Designing a nanobody against Pseudomonas thioredoxin 1

Target, thioredoxin 1 from an unclassified Pseudomonas: MQTAYQPETFDHDTLLHDSGLLLMEFGTNWCVHCQAARQYLLPVLAEYPQVRHLQIEDGPGRRLGRAYKVKLWPTMVFLRDGQEVARLVRPSHTGLIEEAFEQLAGQG

Starting nanobody and first reference, numbered sequentially along the chain: QVQLQESGGGLVQAGGSLRLSCVASGRVTSEYIFVWFRQAPGKERKFVAAIDKDGTNYAESVKGRFTISRDNAKNTVHLQMNSLKPEDTAVYYCHSLLQGSDESYWGKGTQVTVSS

Structure prediction before any mutation:
């Protein structure tokens, strides 16, 4: 499991043509809320190995964060075949995360 | 615009303490995040401590020794550095940013030198 946010390696247009199930998590390695949210995300993420998880660094000059209009960290964007199907901002319990993964993987 | 000015650096013996200040001029709201970074000669700039309206975060190497705090009335952020080690020797930079925007500000840095 990736535990560190990294600079983006692709642009928004590339994501729009990507296929499969993806969780993009925007944040920073020093972000207070990012640390707190990890405890709720990790148990649920472990039950969905088919979902690719990318931790994308956000901040000044980061184009993906601007493209997805990320305002608070962490923001979790759930993509099916390049299309956003759910998002969570600073989730505070596992139930919200479980619902988002079910929407992503359950074709809901 | 926001401008940041650090102060409080200097020479101190190992085991000693210093208190750094970062004064922000301009309009700074509680939504601005403040981060201390440090950079030793020839090394990359590294995270030290961060504070926002909801809490604080610290690099593992400084936990228990450094404390970040914020005085909103004076638009000032402090870094209290206790039990200093020679490894803490660096230029310390104050950084401020607003989440979800391109606003990003850096101070010019203040030198901290810890002698053995």
């Amino acid at each position: 499991m990736q535990t560190a946010y990294q600079p983006e390696t692709f642009d928004h247009d590339t994501l729009l043509h990507d296929s499969g199930l993806l969780l993009m998590e925007f944040g920073t390695n020093w972000c207070v809320h990012c640390q707190a949210a990890r405890q709720y995300l990790l148990p649920v993420l472990a039950e969905y190995p088919q979902v690719r998880h990318l931790q994308i660094e956000d901040g000044p000059g980061r184009r993906l964060g601007r493209a997805y209009k990320v305002k608070l960290w962490p923001t979790m964007v759930f993509l099916r075949d390049g299309q956003e199907v759910a998002r969570l901002v600073r989730p505070s319990h596992t139930g919200l995360i479980e619902e988002a993964f079910e929407q992503l993987a359950g074709q809901g | 615009q926001v401008q940041l000015q650090e102060s409080g650096g200097g020479l101190v013996q190992a085991g000693g303490s210093l208190r750094l200040s970062c004064v922000a001029s301009g309009r700074v709201t509680s939504e601005y995040i403040f981060v201390w970074f440090r950079q030793a000669p020839g090394k990359e700039r590294k995270f030290v401590a961060a504070i926002d309206k909801d809490g604080t975060n610290y690099a593992e190497s400084v936990k228990g020794r450094f404390t970040i705090s914020r005085d909103n009335a004076k638009n000032t952020v402090h870094l209290q550095m206790n039990s200093l080690k020679p490894e803490d020797t660096a230029v310390y930079y104050c950084h401020s940013l607003l989440q979800g925007s391109d606003e990003s500000y850096w101070g010019k840095g203040t030198q901290v030198t810890v002698s053995s």

All structures and changes in binding described here are computed predictions, not measurements.

1. Q: What's the predicted binding verdict on Ser104Arg? A: Unfavorable: weaker binding. In the reference, Ser104 of the binder's CDR3 loop rests against target Pro60. With arginine, the binder cannot be placed reliably on the target, so its new contacts are unknown. A long, charged side chain may be too much for this spot.

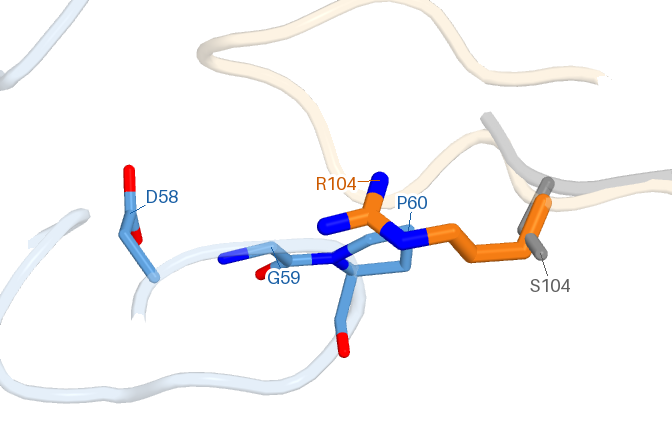
Ser104Arg laid onto the reference pose near target Asp58, Gly59 and Pro60, with the old side chain gray, the new one orange and target residues blue. In every panel, a dashed line is a polar contact in that particular model; the discussion ignores those that don't recur across predictions.

2. Q: Is Asn57Tyr + Ser104Asp predicted to make the binder stickier to the target? A: No, less sticky. Binder Asn57, in CDR2, hydrogen-bonds to the backbone of target Trp30, while Ser104 meets target Pro60. Tyrosine removes the bonding amide and aspartate brings charge toward a nonpolar ring. Either could be costly, and the resulting pose is uncertain.

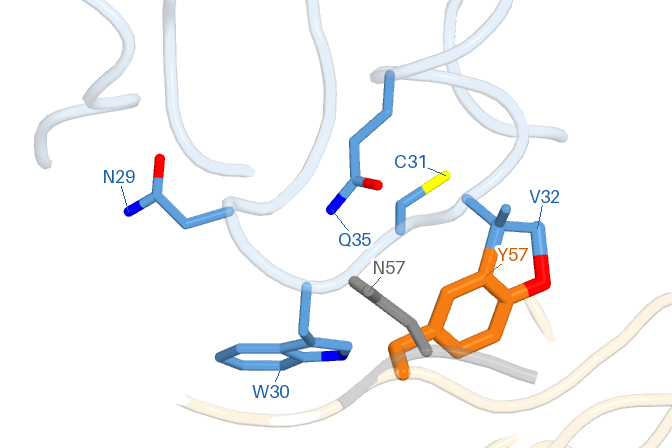
Asn57Tyr beside target Asn29, Trp30, Cys31, Val32 and Gln35.

3. Q: Would Asn57Tyr + Gly100Glu likely compromise the binder's hold on the target? A: Yes, the predicted hold weakens. Binder Asn57 again gives up its amide, and CDR3 Gly100, which only grazes target Arg66, Val70 and Lys71, gains an acid. No dependable pose emerges. Tyr57 is common to both weakened pairs, but neither isolates it.

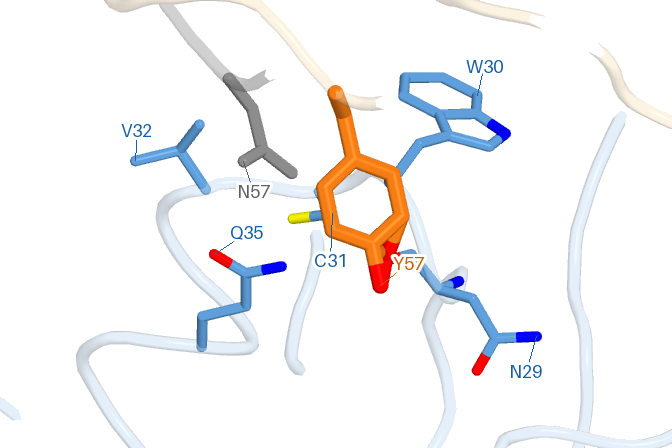
Asn57Tyr with target Trp30, Cys31 and Val32 among the surrounding residues.

4. Q: What's the computed verdict on Ile33Gln + Gly55Glu? A: Unfavorable: weaker binding. Binder Ile33, in CDR1, lies against target Trp30, and CDR2 Gly55 just brushes target Val32. Both mutations put polar groups near hydrophobic surfaces, a plausible mismatch, though the binder's placement is too doubtful to show it.

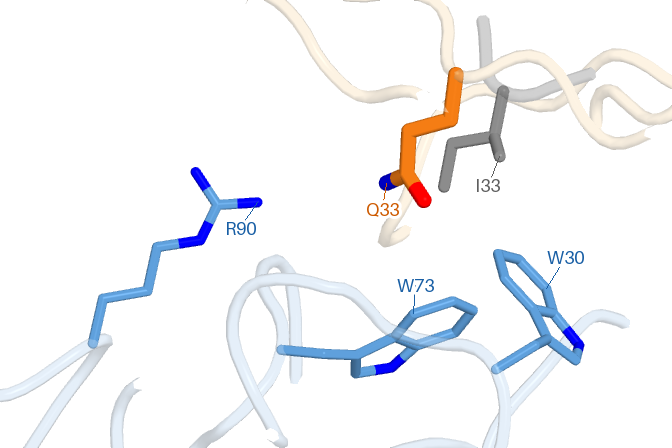
Ile33Gln near target Trp30, Trp73 and Arg90.

5. Q: Does Asp102Tyr make the binder stickier in the model? A: No, less sticky. Binder Asp102, in CDR3, hydrogen-bonds to the backbone of target Gly61. The tyrosine design has no trustworthy pose, but a large ring probably cannot stand in for a compact carboxylate reaching toward the main chain.

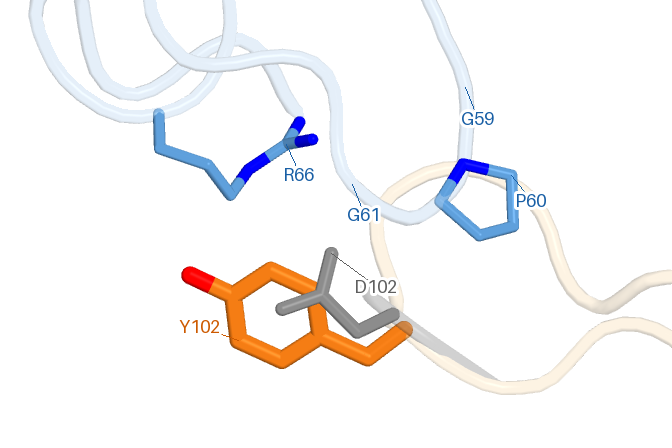
Asp102Tyr near target Gly59, Pro60, Gly61 and Arg66.

6. Q: Would Asp52Glu be expected to compromise the hold? A: Unlikely; the predicted hold tightens, and this design becomes the reference. Binder Asp52, in CDR2, only skims target Val32 and His33. Glutamate, one carbon longer, lies against Val32, hydrogen-bonds to its backbone and forms a salt bridge with target Arg90. Binder Asn57 also gains contact with Val32, and binder Lys53 no longer holds its like charge near Arg90. In exchange, binder Asp54 loses its Arg90 bridge and its packing against His33. The extra reach seems to let one residue serve both a nonpolar and a charged partner.

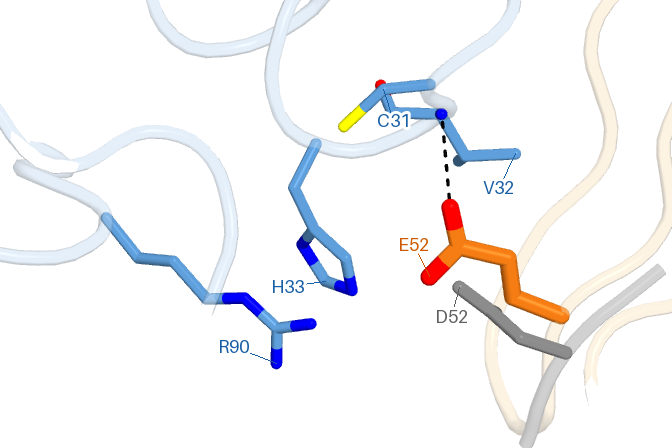
Asp52Glu among target Cys31, Val32, His33 and Arg90.

7. Q: What's the predicted verdict on Ser104Val? A: Unfavorable: much weaker binding. Valine might seem a natural partner for target Pro60, yet replacing binder Ser104 with it leaves the pose unresolved. With arginine also faring poorly, serine's small size or its hydroxyl may matter more than hydrophobic contact.

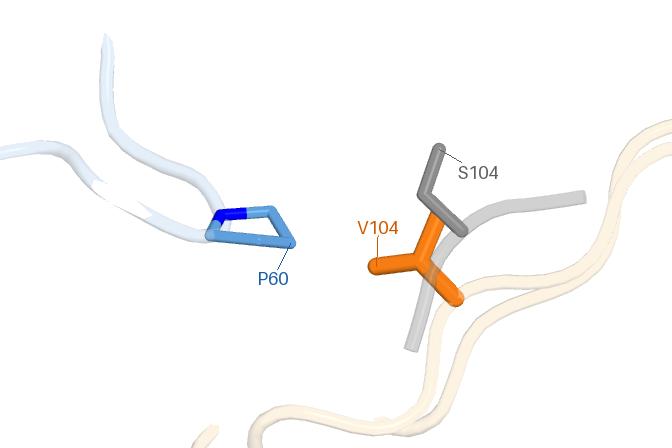
Ser104Val beside target Pro60.

8. Q: Is Asn57Asp + Asp102Arg predicted to make the binder stickier? A: No, far less sticky. In the reference, binder Asn57 bonds to the target's Trp30 backbone and touches Val32. Binder Asp102 bonds to the target's Gly61 backbone and here also forms a salt bridge with Arg66. Asp57 lacks the amide's hydrogen-bond donor, and Arg102 would face a like charge. Without a reliable pose, both explanations remain inferences.

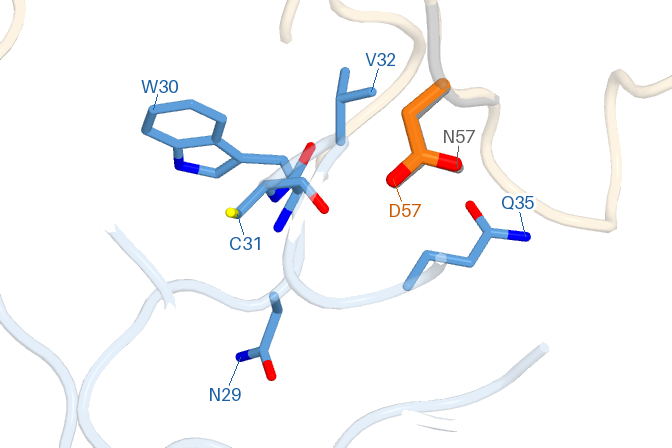
Asn57Asp laid onto the reference pose near target Asn29, Trp30, Cys31, Val32 and Gln35.

9. Q: Would Glu103Asp likely compromise the hold? A: Unlikely; the computed hold tightens, and Asp103 joins Glu52 in the reference. This CDR3 position has only glancing contact with target Pro60, before and after. The mutation keeps the charge and shortens the side chain, but the contacts do not explain the gain.

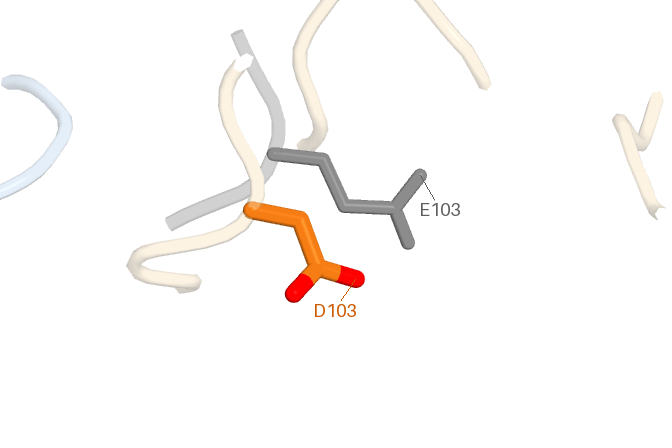
Glu103Asp, with no target residue close enough to be drawn.

10. Q: What's the modelled verdict on Asp54Tyr + Asp103Ser? A: Unfavorable: much weaker binding. Binder Asp54, in CDR2, hydrogen-bonds to target His33, while Asp103 sits at the fringe of target Pro60. Two acids disappear together and the binder's position becomes uncertain. Losing the His33 bond is one possible cause, but the two effects cannot be separated.

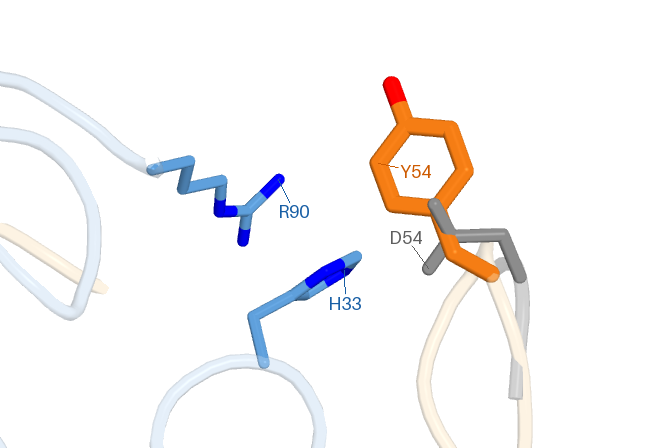
Asp54Tyr laid onto the reference pose near target His33 and Arg90.

11. Q: With Asp103 now in place, is Ser104Val predicted to make the binder stickier? A: No, far less sticky. Binder Ser104 still rests against target Pro60 in the reference, and valine again yields no credible pose. Shortening the neighboring acid does not appear to make this branched side chain acceptable.

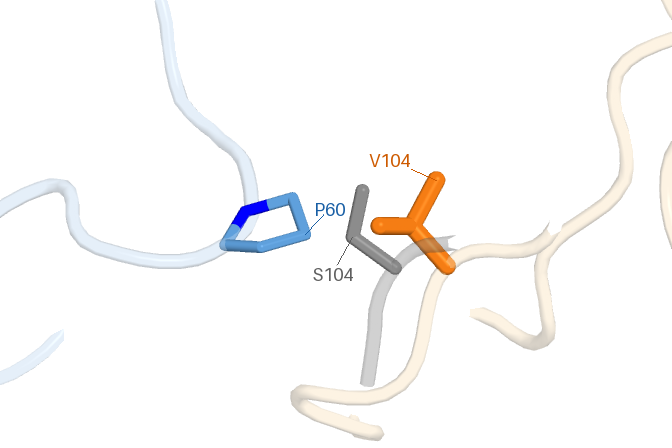
Ser104Val next to target Pro60.

12. Q: Would Gly100Trp likely compromise the hold? A: Yes, the predicted hold weakens greatly. Binder Gly100 lightly touches target Arg66, Val70 and Lys71, whereas tryptophan, for all its size, only grazes Lys71. The ring finds no surface to settle against, and the loop may need glycine's flexibility or lack of bulk.

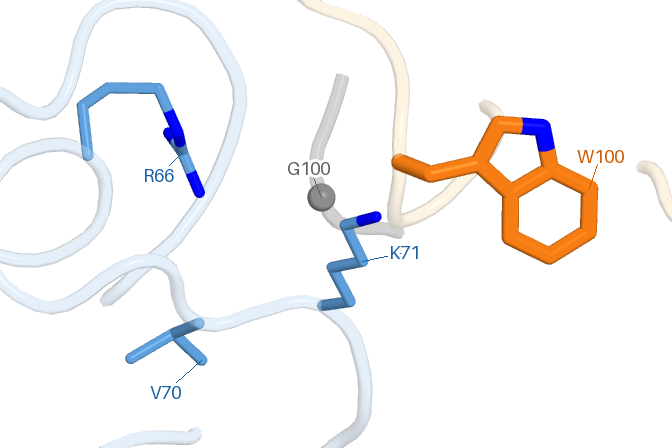
Gly100Trp near target Arg66, Val70 and Lys71.

13. Q: What's the computed verdict on Leu97Phe + Gly100Tyr? A: Unfavorable: much weaker binding. Binder Leu97, in CDR3, nestles against target Trp30 and Trp73, and Gly100 skirts target Arg66, Val70 and Lys71. With both rings added, no pose can be trusted. Since tryptophan at 100 is damaging alone, Tyr100 could account for the loss, leaving the effect of Phe97 unknown.

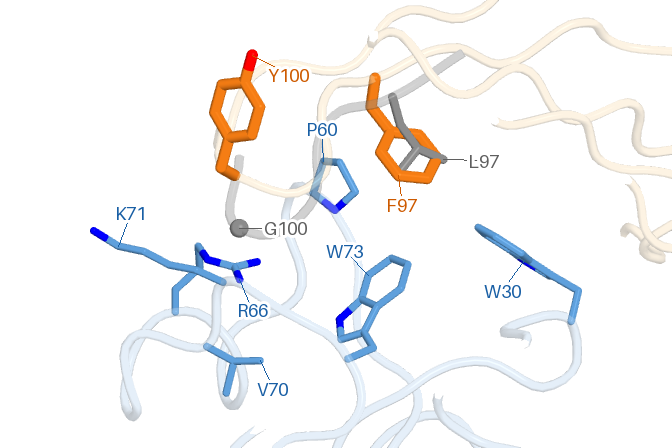
Leu97Phe + Gly100Tyr with target Trp30, Pro60, Arg66, Val70, Lys71 and Trp73.

14. Q: Does Asp103Arg make the binder stickier in the model? A: No, far less sticky. Arginine, like aspartate, makes only faint contact with target Pro60, so direct contacts offer no explanation. Aspartate outperforms both glutamate and arginine here, suggesting that a short acid suits the binder's loop or the surrounding charges.

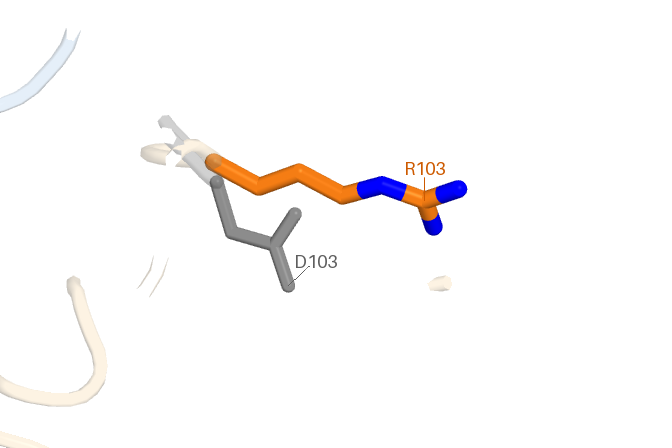
Asp103Arg, with no target residue near enough to appear.

15. Q: Would Ala50Pro + Gln99Ile be expected to compromise the hold? A: Unlikely; the predicted hold tightens, and both mutations enter the reference. In CDR2, Ala50 hardly reaches target Trp30, whereas proline presses against both Trp30 and Val32. In CDR3, isoleucine gives up Gln99's hydrogen bond to the target's Trp73 backbone, keeps the contacts with Leu72 and Trp73, and adds Lys71. Elsewhere, binder Asp54 regains its salt bridge with target Arg90, and binder Glu52 loses its bond to the Val32 backbone. Broader nonpolar contact may outweigh the lost bonds, though neither mutation can be credited alone.

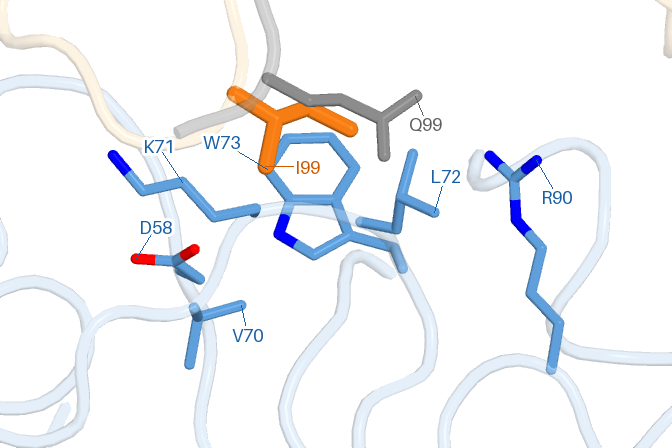
Gln99Ile among target Asp58, Val70, Lys71, Leu72, Trp73 and Arg90.

16. Q: What's the predicted verdict on Glu52Met? A: Unfavorable: much weaker binding, so Glu52 stays. Glutamate touches target Val32 and pairs with Arg90; methionine instead lies against target Cys31 and His33. Binder Pro50 and Asn57 both lose contact with Val32, although Asn57 gains a hydrogen bond to target Gln35. Taken with the result for aspartate, this suggests that position 52 needs both reach and negative charge.

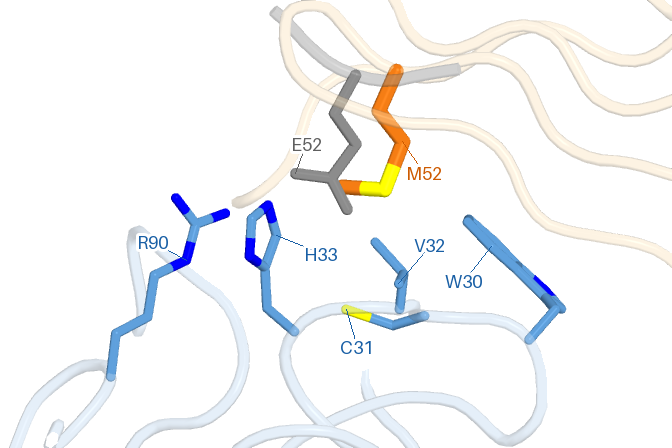
Glu52Met among target Trp30, Cys31, Val32, His33 and Arg90.

The best design carries Ala50Pro + Asp52Glu + Gln99Ile + Glu103Asp. It is predicted to bind far better than the starting nanobody, and its interface is modelled with confidence.

Final sequence: QVQLQESGGGLVQAGGSLRLSCVASGRVTSEYIFVWFRQAPGKERKFVAPIEKDGTNYAESVKGRFTISRDNAKNTVHLQMNSLKPEDTAVYYCHSLLIGSDDSYWGKGTQVTVSS

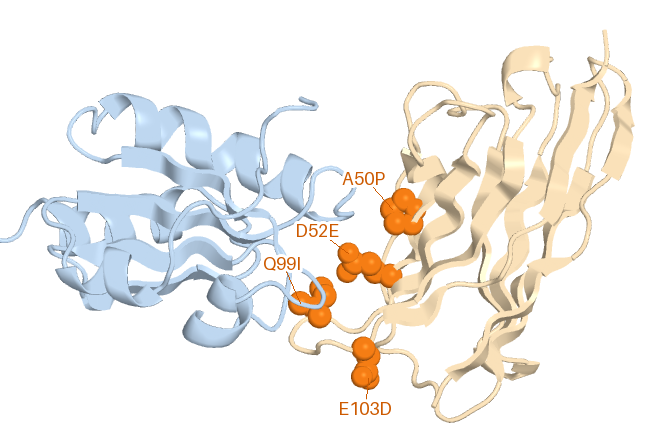
The whole final complex, with the target pale blue, the binder pale orange and the side chains that differ from the start as orange spheres.

What does this target want from a binder? The predictions favor nonpolar side chains around its exposed tryptophans. Binder Ile33, Val35, Phe47, Pro50 and Leu97 surround target Trp30, while binder Ile33, Leu97 and Ile99 meet target Trp73, with Ile99 extending to Lys71 and Leu72. Pro50 and Ile99 are supported only as a pair, and Val35 and Phe47 are never varied.

Around that core, the predictions favor well-placed polar groups: binder Glu52 reaching target Val32 and Arg90, Asp54 engaging target His33 and Arg90, and Asn57 and Asp102 bonding to the target backbone at Trp30 and Gly61. The evidence is firmest for Glu52 and Asp102, which are tested singly. In CDR3, they also favor glycine at 100, aspartate at 103 and serine at 104, beside target Pro60.

The predictions argue against a large ring at binder position 100 or 102, arginine at 103 or 104, valine at 104, and trading the acid at 52 for methionine. Positions 100 and 103 call for particular care, because a residue that scarcely meets the target can still change predicted binding greatly.